# Shaping a minibinder against an Actinomycetota cyclase

The target is a cyclase from Actinomycetota, or possibly one domain of it: MAETATETITIDASPDEVWNVAVDLEKYPEWARDIKDVTIHATDSDGRPSEVEFRASALGRSTHYTLQYRYGDEPRQLGWSMIRGDIQRSIDGAFTFVPTADGKTEVRYDLAIDLVVPLPGFVKRRAEVRILNTVRELKVRAEA

The starting binder has 64 residues: MSPKAQKLMRLLREFHEAFEKGDKARMKEVSDAIIESDFKEEDFTEEEVEAIVNLAIELFYGIQ

Structure prediction before any mutation:
């Protein structure tokens, strides 16, 4: 069964400011705690990164994964799917950016994961909570 | 670390190893063992849960 998780927060920065942080993928190691390196393998026809490899490290372990990125304009949306990592059947995620009436930004983070391993339910829940915390790191960076 | 925590962590690593080798029969054996063991959150200390979850993220989720 596919797992779907959603979190929504308000970031005290303009939509342009938040967007510029979110799409500057090469800067992620500066603020996304677990991401150590970013390599762009391909760009789309507009010159924006479309195939991006990340090296992540948590608790002294290092892992690599490659995501395919998609860019939406209305609403602004940064979406991705895992290309490699293959023990998942799919990982899809997105940040959706909506202006608020007071000039701030509402960010929705969606994550849908399908796995081939039968993890105990409490393990799945804890992992999903940790993964969604990335949106809080975006908030900290964008408001700095 | 408790024997139950050691067992779950071993099974997760064995599944990952079998997957890397394309050993579908071994994947099924390990999957069945995980299901039959019926691991519950209360079987583990918080420290053990954190270790198990960190391993699962490393092996199976691949994003942060």
């Amino acid at each position: 069964m596919a797992e779907t998780a959603t979190e929504t927060i308000t970031i005290d920065a303009s939509p342009d400011e938040v967007w510029n942080v979110a799409v500057d993928l090469e800067k992620y190691p500066e603020w996304a705690r677990d991401i150590k390196d970013v390599t762009i393998h391909a760009t789309d026809s507009d010159g924006r990164p479309s195939e991006v490899e990340f090296r992540a490290s948590a608790l002294g372990r290092s892992t690599h994964y490659t995501l395919q990125y998609r860019y939406g304009d209305e609403p602004r949306q940064l979406g991705w799917s895992m290309i490699r990592g293959d023990i998942q059947r799919s990982i899809d995620g997105a940040f959706t950016f909506v202006p608020t009436a007071d000039g701030k930004t509402e960010v929705r983070y969606d994550l849908a994961i399908d796995l081939v391993v039968p993890l105990p339910g409490f393990v799945k829940r804890r992992a999903e909570v940790r993964i969604l915390n990335t949106v809080r790191e975006l908030k900290v960076r964008a408001e700095a | 670390m408790s024997p139950k925590a050691q067992k779950l962590m071993r099974l997760l690593r064995e599944f990952h190893e079998a997957f890397e080798k394309g050993d579908k029969a071994r994947m099924k054996e390990v999957s069945d063992a995980i299901i039959e063991s019926d691991f519950k959150e209360e079987d583990f200390t918080e420290e053990e849960v954190e270790a198990i979850v960190n391993l699962a993220i490393e092996l199976f989720y691949g994003i942060q």

Nothing here is measured: every structure and every effect on binding is a computed prediction.

The binder's three helices meet a hydrophobic target stretch, L115 to V123, and the target helix carrying R126, A127, R130 and I131. Binder helices 1 and 2 cover target V116 to P120. Binder helix 3 runs along the target helix, offering both nonpolar side chains and polar partners for the arginines, and ends in a short tail. Each trial alters the current lead, which at first is the starting binder.

## 1. F60I/G62Y

The F60I/G62Y variant is predicted to do essentially nothing to binding. Binder F60 lies against target V117 and L119, with a backbone hydrogen bond to Q88. In a shifted pose, isoleucine instead meets target I91, L115 and I131, while binder Y61 leaves target I113 and L115. The new tyrosine only grazes the target, as glycine did. Gains and losses may cancel, and neither change is kept.

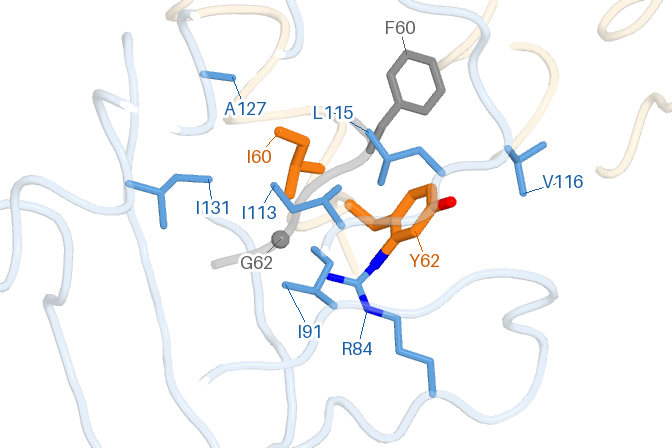
F60I/G62Y, with old side chains in gray, new ones in orange, and target residues including R84, I91, L115 and I131 in blue. Here and below, any dashes link polar atoms that lie close in one sampled model; only those that persist from model to model count as bonds in the text.

## 2. I52S

The I52S form is expected to grip the target about as tightly as the current lead. Both side chains at this helix 3 position merely brush target V123, so there is probably little packing to lose. The binder keeps I52.

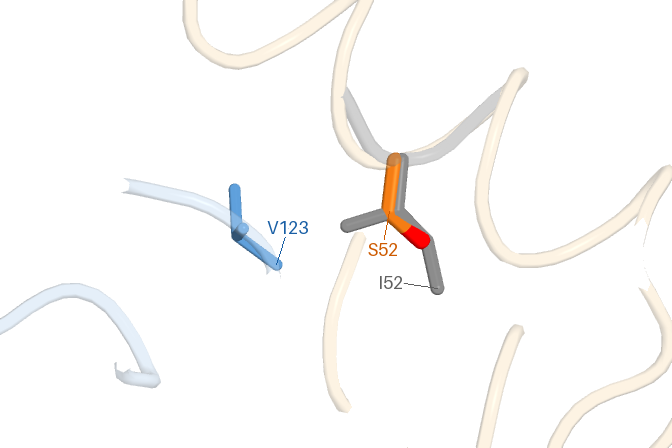
I52S beside target V123, with the old binder laid onto the new pose.

## 3. L12F/F60I

The L12F/F60I change is neutral for predicted binding. On binder helix 1, phenylalanine reaches target L119, P120 and V123, where leucine only skimmed L119. Binder I60 trades the old ring's contacts for target L115, and binder Y61 loses target L119 and A127. Packing seems to be redistributed, and the current lead stands.

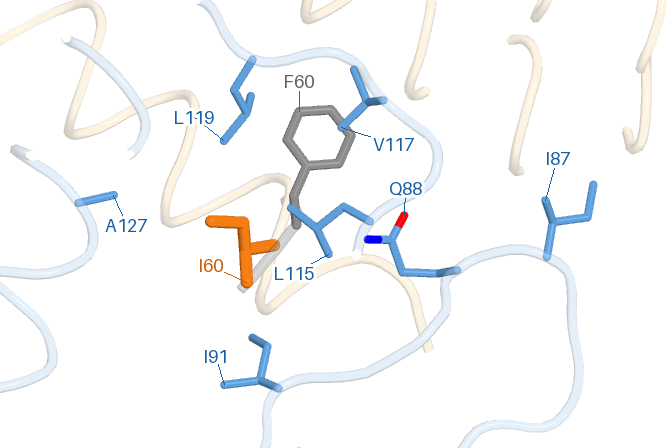
F60I among target residues including Q88, L115, V117 and L119.

## 4. I34F/V53Y/E58Q

The I34F/V53Y/E58Q variant reduces predicted binding. Binder F34 spans target P118 and P120, binder Y53 exchanges target V123 for R130, and glutamine gives up the salt bridge from binder E58 to target R61. The pose shifts, separating binder L8 and I35 from the target prolines. Added bulk or lost charge could be responsible, and all three changes are dropped.

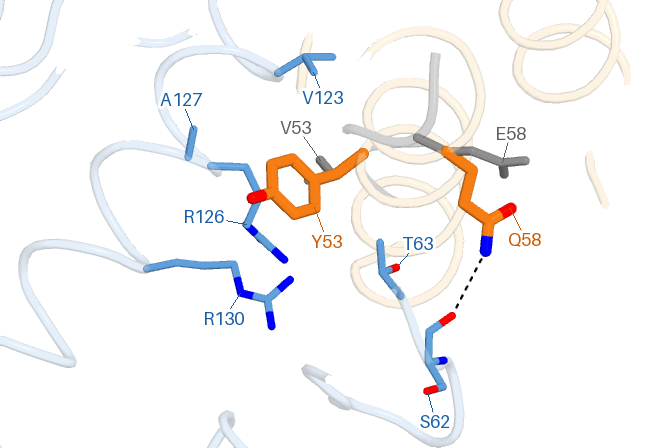
V53Y/E58Q near target S62, T63, R126 and R130, with the old binder laid onto the new pose.

## 5. V49A/N54D/G62N

The V49A/N54D/G62N form is modelled to hold on about as tightly as the current lead. Alanine largely withdraws from target F122 and R126, while aspartate turns a hydrogen bond with target R130 into a salt bridge. Binder N62 makes only glancing contact. These effects may be small or may offset each other, and none of the changes is retained.

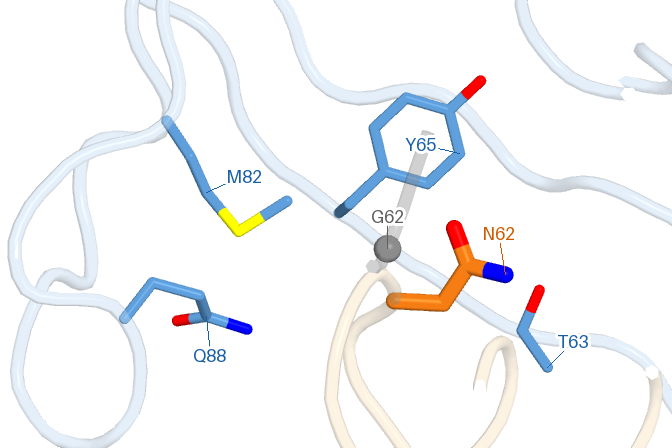
G62N near target T63, Y65, M82 and Q88.

## 6. S31A/I63F/Q64I

The S31A/I63F/Q64I change is neutral for computed binding. Alanine rests on target P118 as serine did. In the binder's tail, phenylalanine contacts target D34, A56, Y65 and R130, and isoleucine meets target W80, F95 and T134. The more hydrophobic tail brings no evident advantage, so the current lead stays.

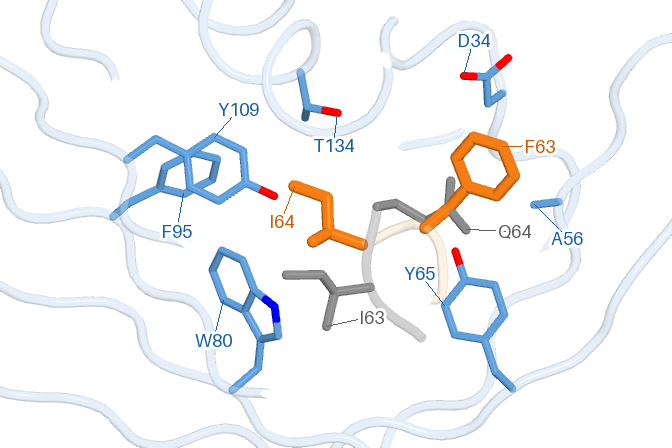
I63F/Q64I near target D34, Y65, W80 and F95, with the old binder laid onto the new pose.

## 7. I57E

The I57E variant leaves predicted binding essentially unchanged. Glutamate preserves this helix 3 position's packing against target A127 and R130 and adds a salt bridge to R130. The cost of partly burying a charge may cancel that attraction. The binder keeps I57.

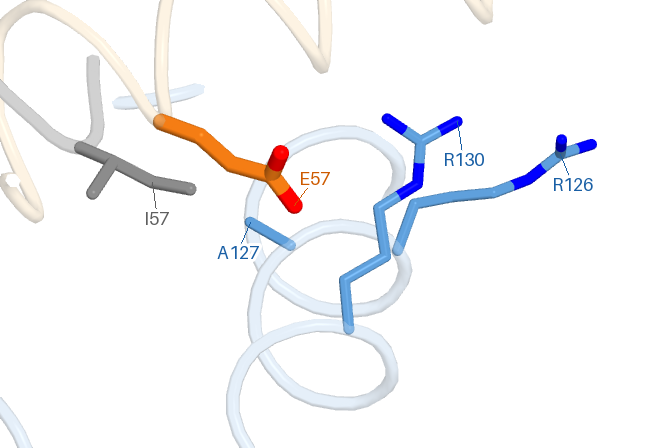
I57E beside target R126, A127 and R130.

## 8. E58Q/L59M

The E58Q/L59M form is predicted to grip about as tightly as the current lead. Binder Q58 rests on target T63 and forgoes the salt bridge with target R61, while binder M59 remains peripheral, near target I87. That bridge appears dispensable here, which suggests the bulkier residues mattered more in trial 4. Neither change is kept.

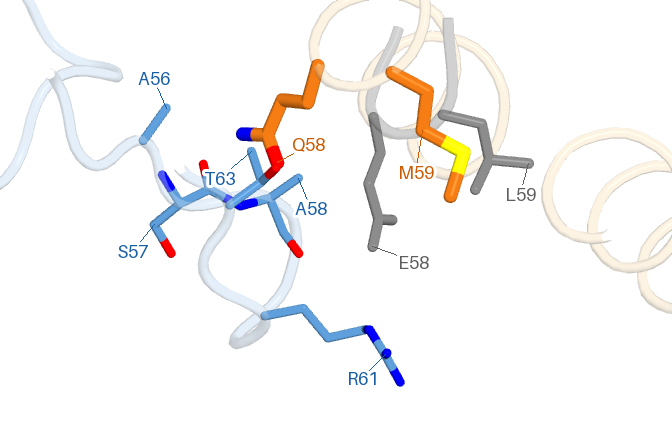
E58Q/L59M near target A58, R61 and T63.

## 9. F15W/F19D/F60R

The F15W/F19D/F60R change hurts predicted binding. Tryptophan still covers target V116 and V117. Binder D19 forms a salt bridge with target R89 but surrenders packing on target D86, I87 and V116. Binder R60 loses target V117 and L119 and brings its positive charge near target R89. Replacing aromatic packing with charges is the likely cost, and the variant is set aside.

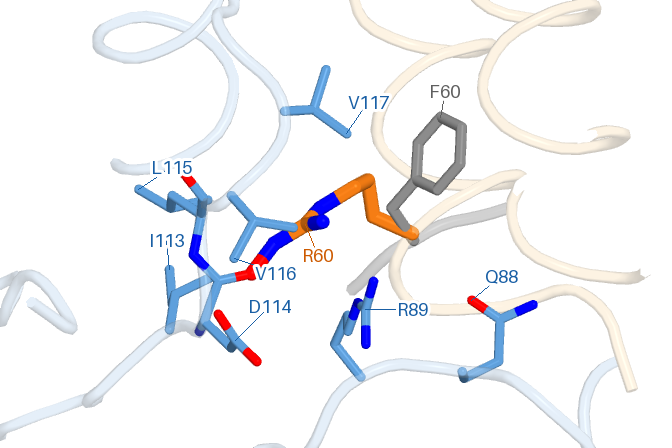
F60R near target Q88, R89, L115 and V117.

## 10. F15I/V49A/V53E

The F15I/V49A/V53E variant improves predicted binding. Binder V53 lay against target V123, R126 and A127; glutamate concentrates on R126 and forms a salt bridge with it. The smaller binder residues I15 and A49 retain target V117 and R126 respectively, and binder L8 gains target F122. An acid facing this arginine-rich helix is a plausible reason, although no variant isolates it. All three changes enter the current lead.

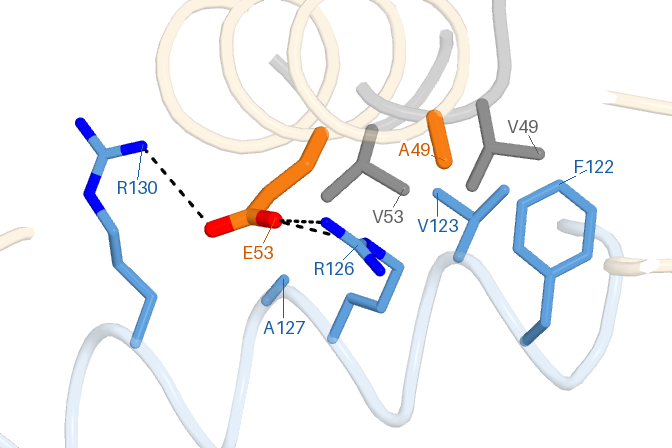
V49A/V53E facing target F122, V123, R126 and R130.

## 11. I63K

The I63K form is expected to bind about as tightly as the current lead, in which binder I63 now sits against target D34 and A56. Lysine makes a salt bridge with target D34 but also approaches target R130. Attraction and repulsion may balance on this mixed surface, and I63 stays.

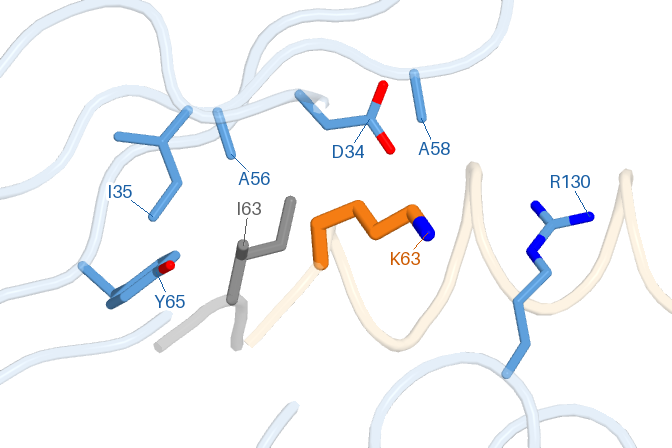
I63K among target D34, A56, Y65 and R130.

## 12. S31I/I34M/Q64W

The S31I/I34M/Q64W change hurts computed binding. On binder helix 2, I31 still touches target P118 and M34 adds target L119, but binder I35 loses target P118. Tryptophan replaces a loosely placed glutamine, contacting target I131 and making a backbone hydrogen bond to Y109. Crowding around target P118 may outweigh these additions, though the three effects cannot be separated. The current lead is unchanged.

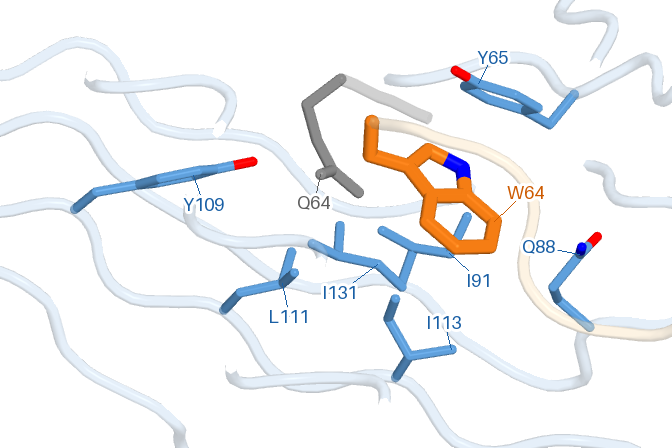
Q64W among target residues including Y65, Y109 and I131.

## 13. I57L

The I57L variant greatly improves predicted binding. Leucine touches the same target residues as isoleucine, A127, R130 and I131, so its partners alone do not explain the gain. Elsewhere, binder I15 reaches target P118, binder E58 forms a salt bridge with target R61, and binder L59 leans on that arginine. Moving the side-chain branch away from the backbone may let helix 3 seat better, and leucine also favors helices. L57 joins the current lead.

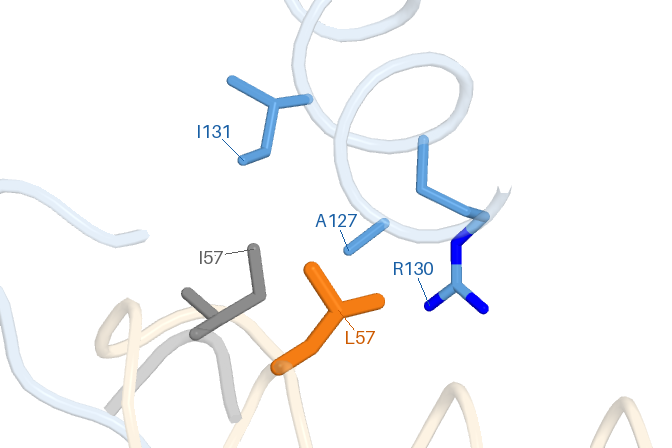
I57L against target A127, R130 and I131.

## 14. E46D/N54D/L59V

The E46D/N54D/L59V form is predicted to grip far less tightly. The shorter binder D46 loses the salt bridge to target R126, and binder V59 no longer reaches target R61. Binder D54 pairs with target R130, as in the neutral trial 5. That comparison points toward the two shortened side chains, although the current lead has changed since then. The variant is discarded.

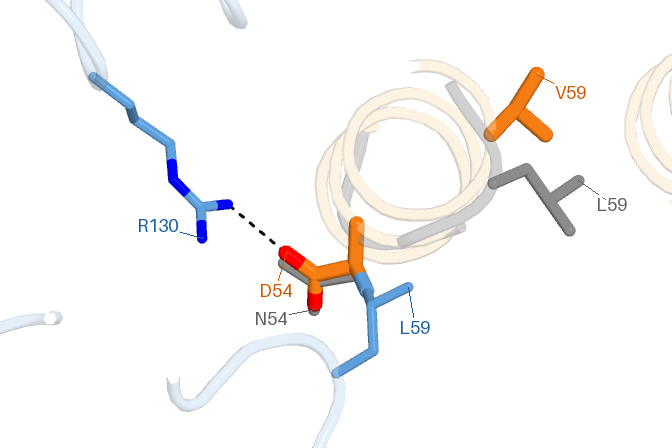
N54D/L59V with target L59 and R130, the old binder laid onto the new pose.

## 15. L12D/L57I/G62S

The L12D/L57I/G62S change severely hurts predicted binding. The binder cannot be placed reliably, so no new contacts can be read. Reversing the favorable change at binder position 57 probably contributes. Aspartate also puts a charge where binder L12 bordered the hydrophobic target L119, and serine may restrict the tail. None is carried forward.

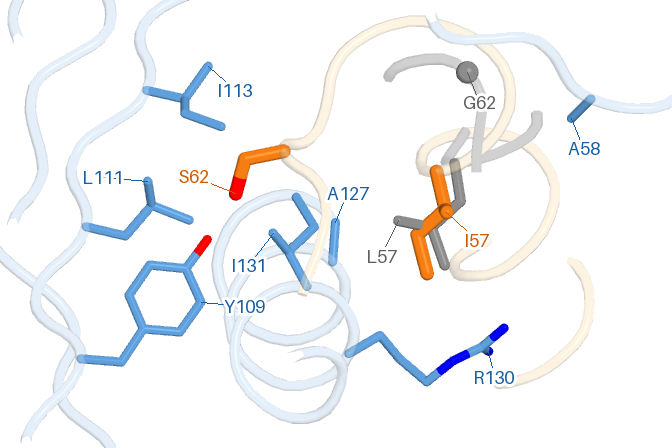
L57I/G62S near target A58, A127, R130 and I131, with the variant laid onto the earlier design's pose.

## 16. I63M/Q64D

The I63M/Q64D variant improves modelled binding. Methionine keeps isoleucine's contacts with target D34 and I131. Aspartate stays against target A58 and replaces a backbone hydrogen bond to target D34 with a salt bridge to target R33. That pairing may outweigh repulsion from target D34, or the flexible methionine may fit better. Both changes enter the current lead.

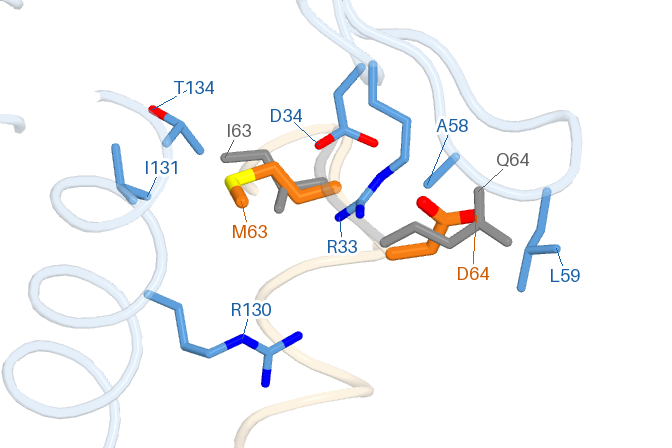
I63M/Q64D near target R33, D34, A58 and I131.

## 17. S31W/L59Y

The S31W/L59Y form is expected to hold the target far less tightly. Tyrosine keeps leucine's contact with target R61. Tryptophan spreads from target P118 onto L119, while binder I15 and I35 lose target P118 and binder F39 loses target P120. As in trial 12, a larger residue at binder position 31 may push its neighbours off the prolines, though it is not tested alone. The current lead stands.

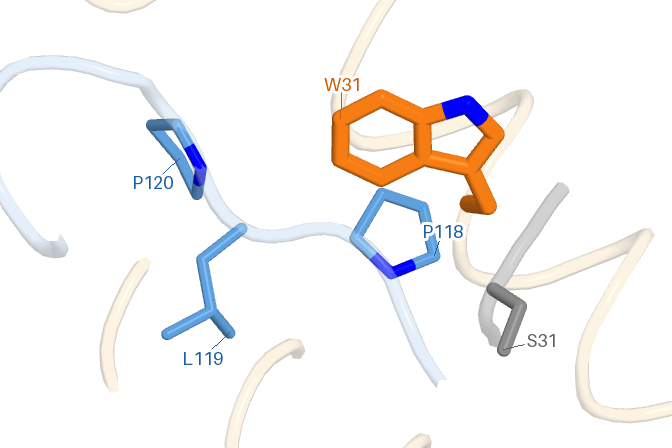
S31W beside target P118, L119 and P120.

## 18. I15M

The I15M change hurts predicted binding. Methionine keeps target V117 but loses P118. Along helix 1, binder L8 loses target F122 and binder F19 loses target V116, although binder I34 on helix 2 gains target P118. Isoleucine may seat helix 1 better on this loop, and it is retained.

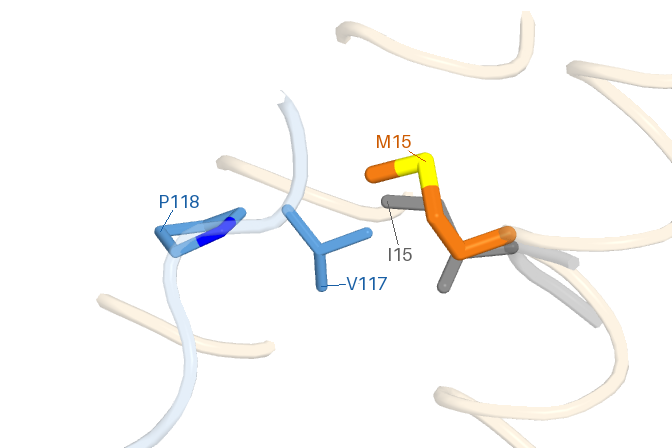
I15M beside target V117 and P118.

## 19. F39L/M63D/D64E

The F39L/M63D/D64E variant sharply reduces predicted binding. No dependable pose emerges, leaving only the old contacts as a guide. Binder F39 covered target P120, binder M63 lay against target D34 and I131, and binder D64 paired with target R33. An aspartate between an acid and a hydrophobic residue seems unfavorable, but the other changes may contribute. The variant is not kept.

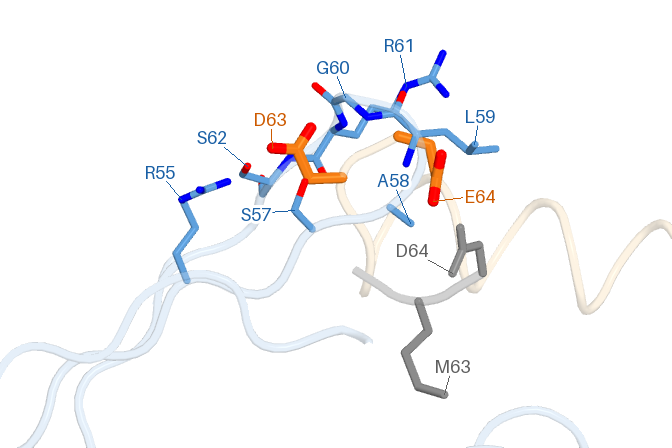
M63D/D64E near target R55, S57, A58 and R61, with the variant laid onto the earlier design's pose.

## The resulting design and what the target wants

The best design carries F15I/V49A/V53E/I57L/I63M/Q64D, from trials 10, 13 and 16. It is predicted to bind far better than the starting binder, with a confidently modelled interface.

Its sequence is: MSPKAQKLMRLLREIHEAFEKGDKARMKEVSDAIIESDFKEEDFTEEEAEAIENLALELFYGMD

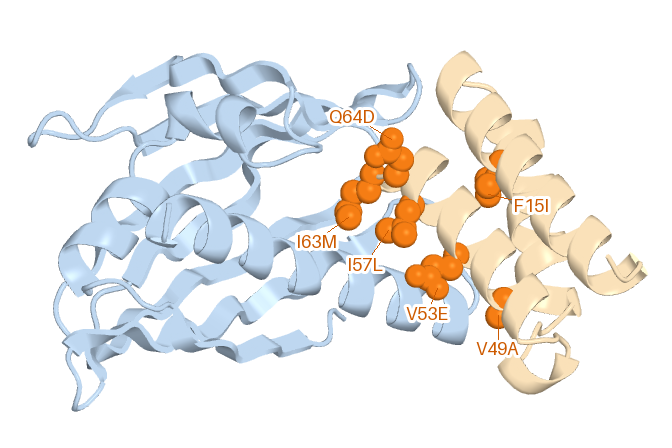
The whole final complex, with the target pale blue, the binder pale orange and side chains that differ from the start as orange spheres.

Over target V116 to F122, the predictions favor a close, mostly hydrophobic cover from binder L8, I15, F19, I34, I35, F39 and F44, with a small residue at position 31. Binder F60 and Y61 pack around target L115 and L119, and isoleucine appears tolerated at position 60. The clearest single preference is for leucine at binder position 57, against target A127, R130 and I131.

Around this core, the predictions favor acids that reach the target's arginines. Binder E41, E46 and E53 engage the cluster of target R125, R126 and R130. Binder E58 and L59 meet target R61, and the tail combines a nonpolar M63 with D64 paired to target R33.

The predictions argue against methionine at binder position 15. With less certainty, because these changes came in groups, they also disfavor bulk at binder position 31, charges replacing the rings at 19 and 60, shorter side chains at 46 and 59, and aspartate at 12 or 63. An extra salt bridge or a larger side chain is not enough in itself, so judge each change by what happens to the surrounding contacts as well.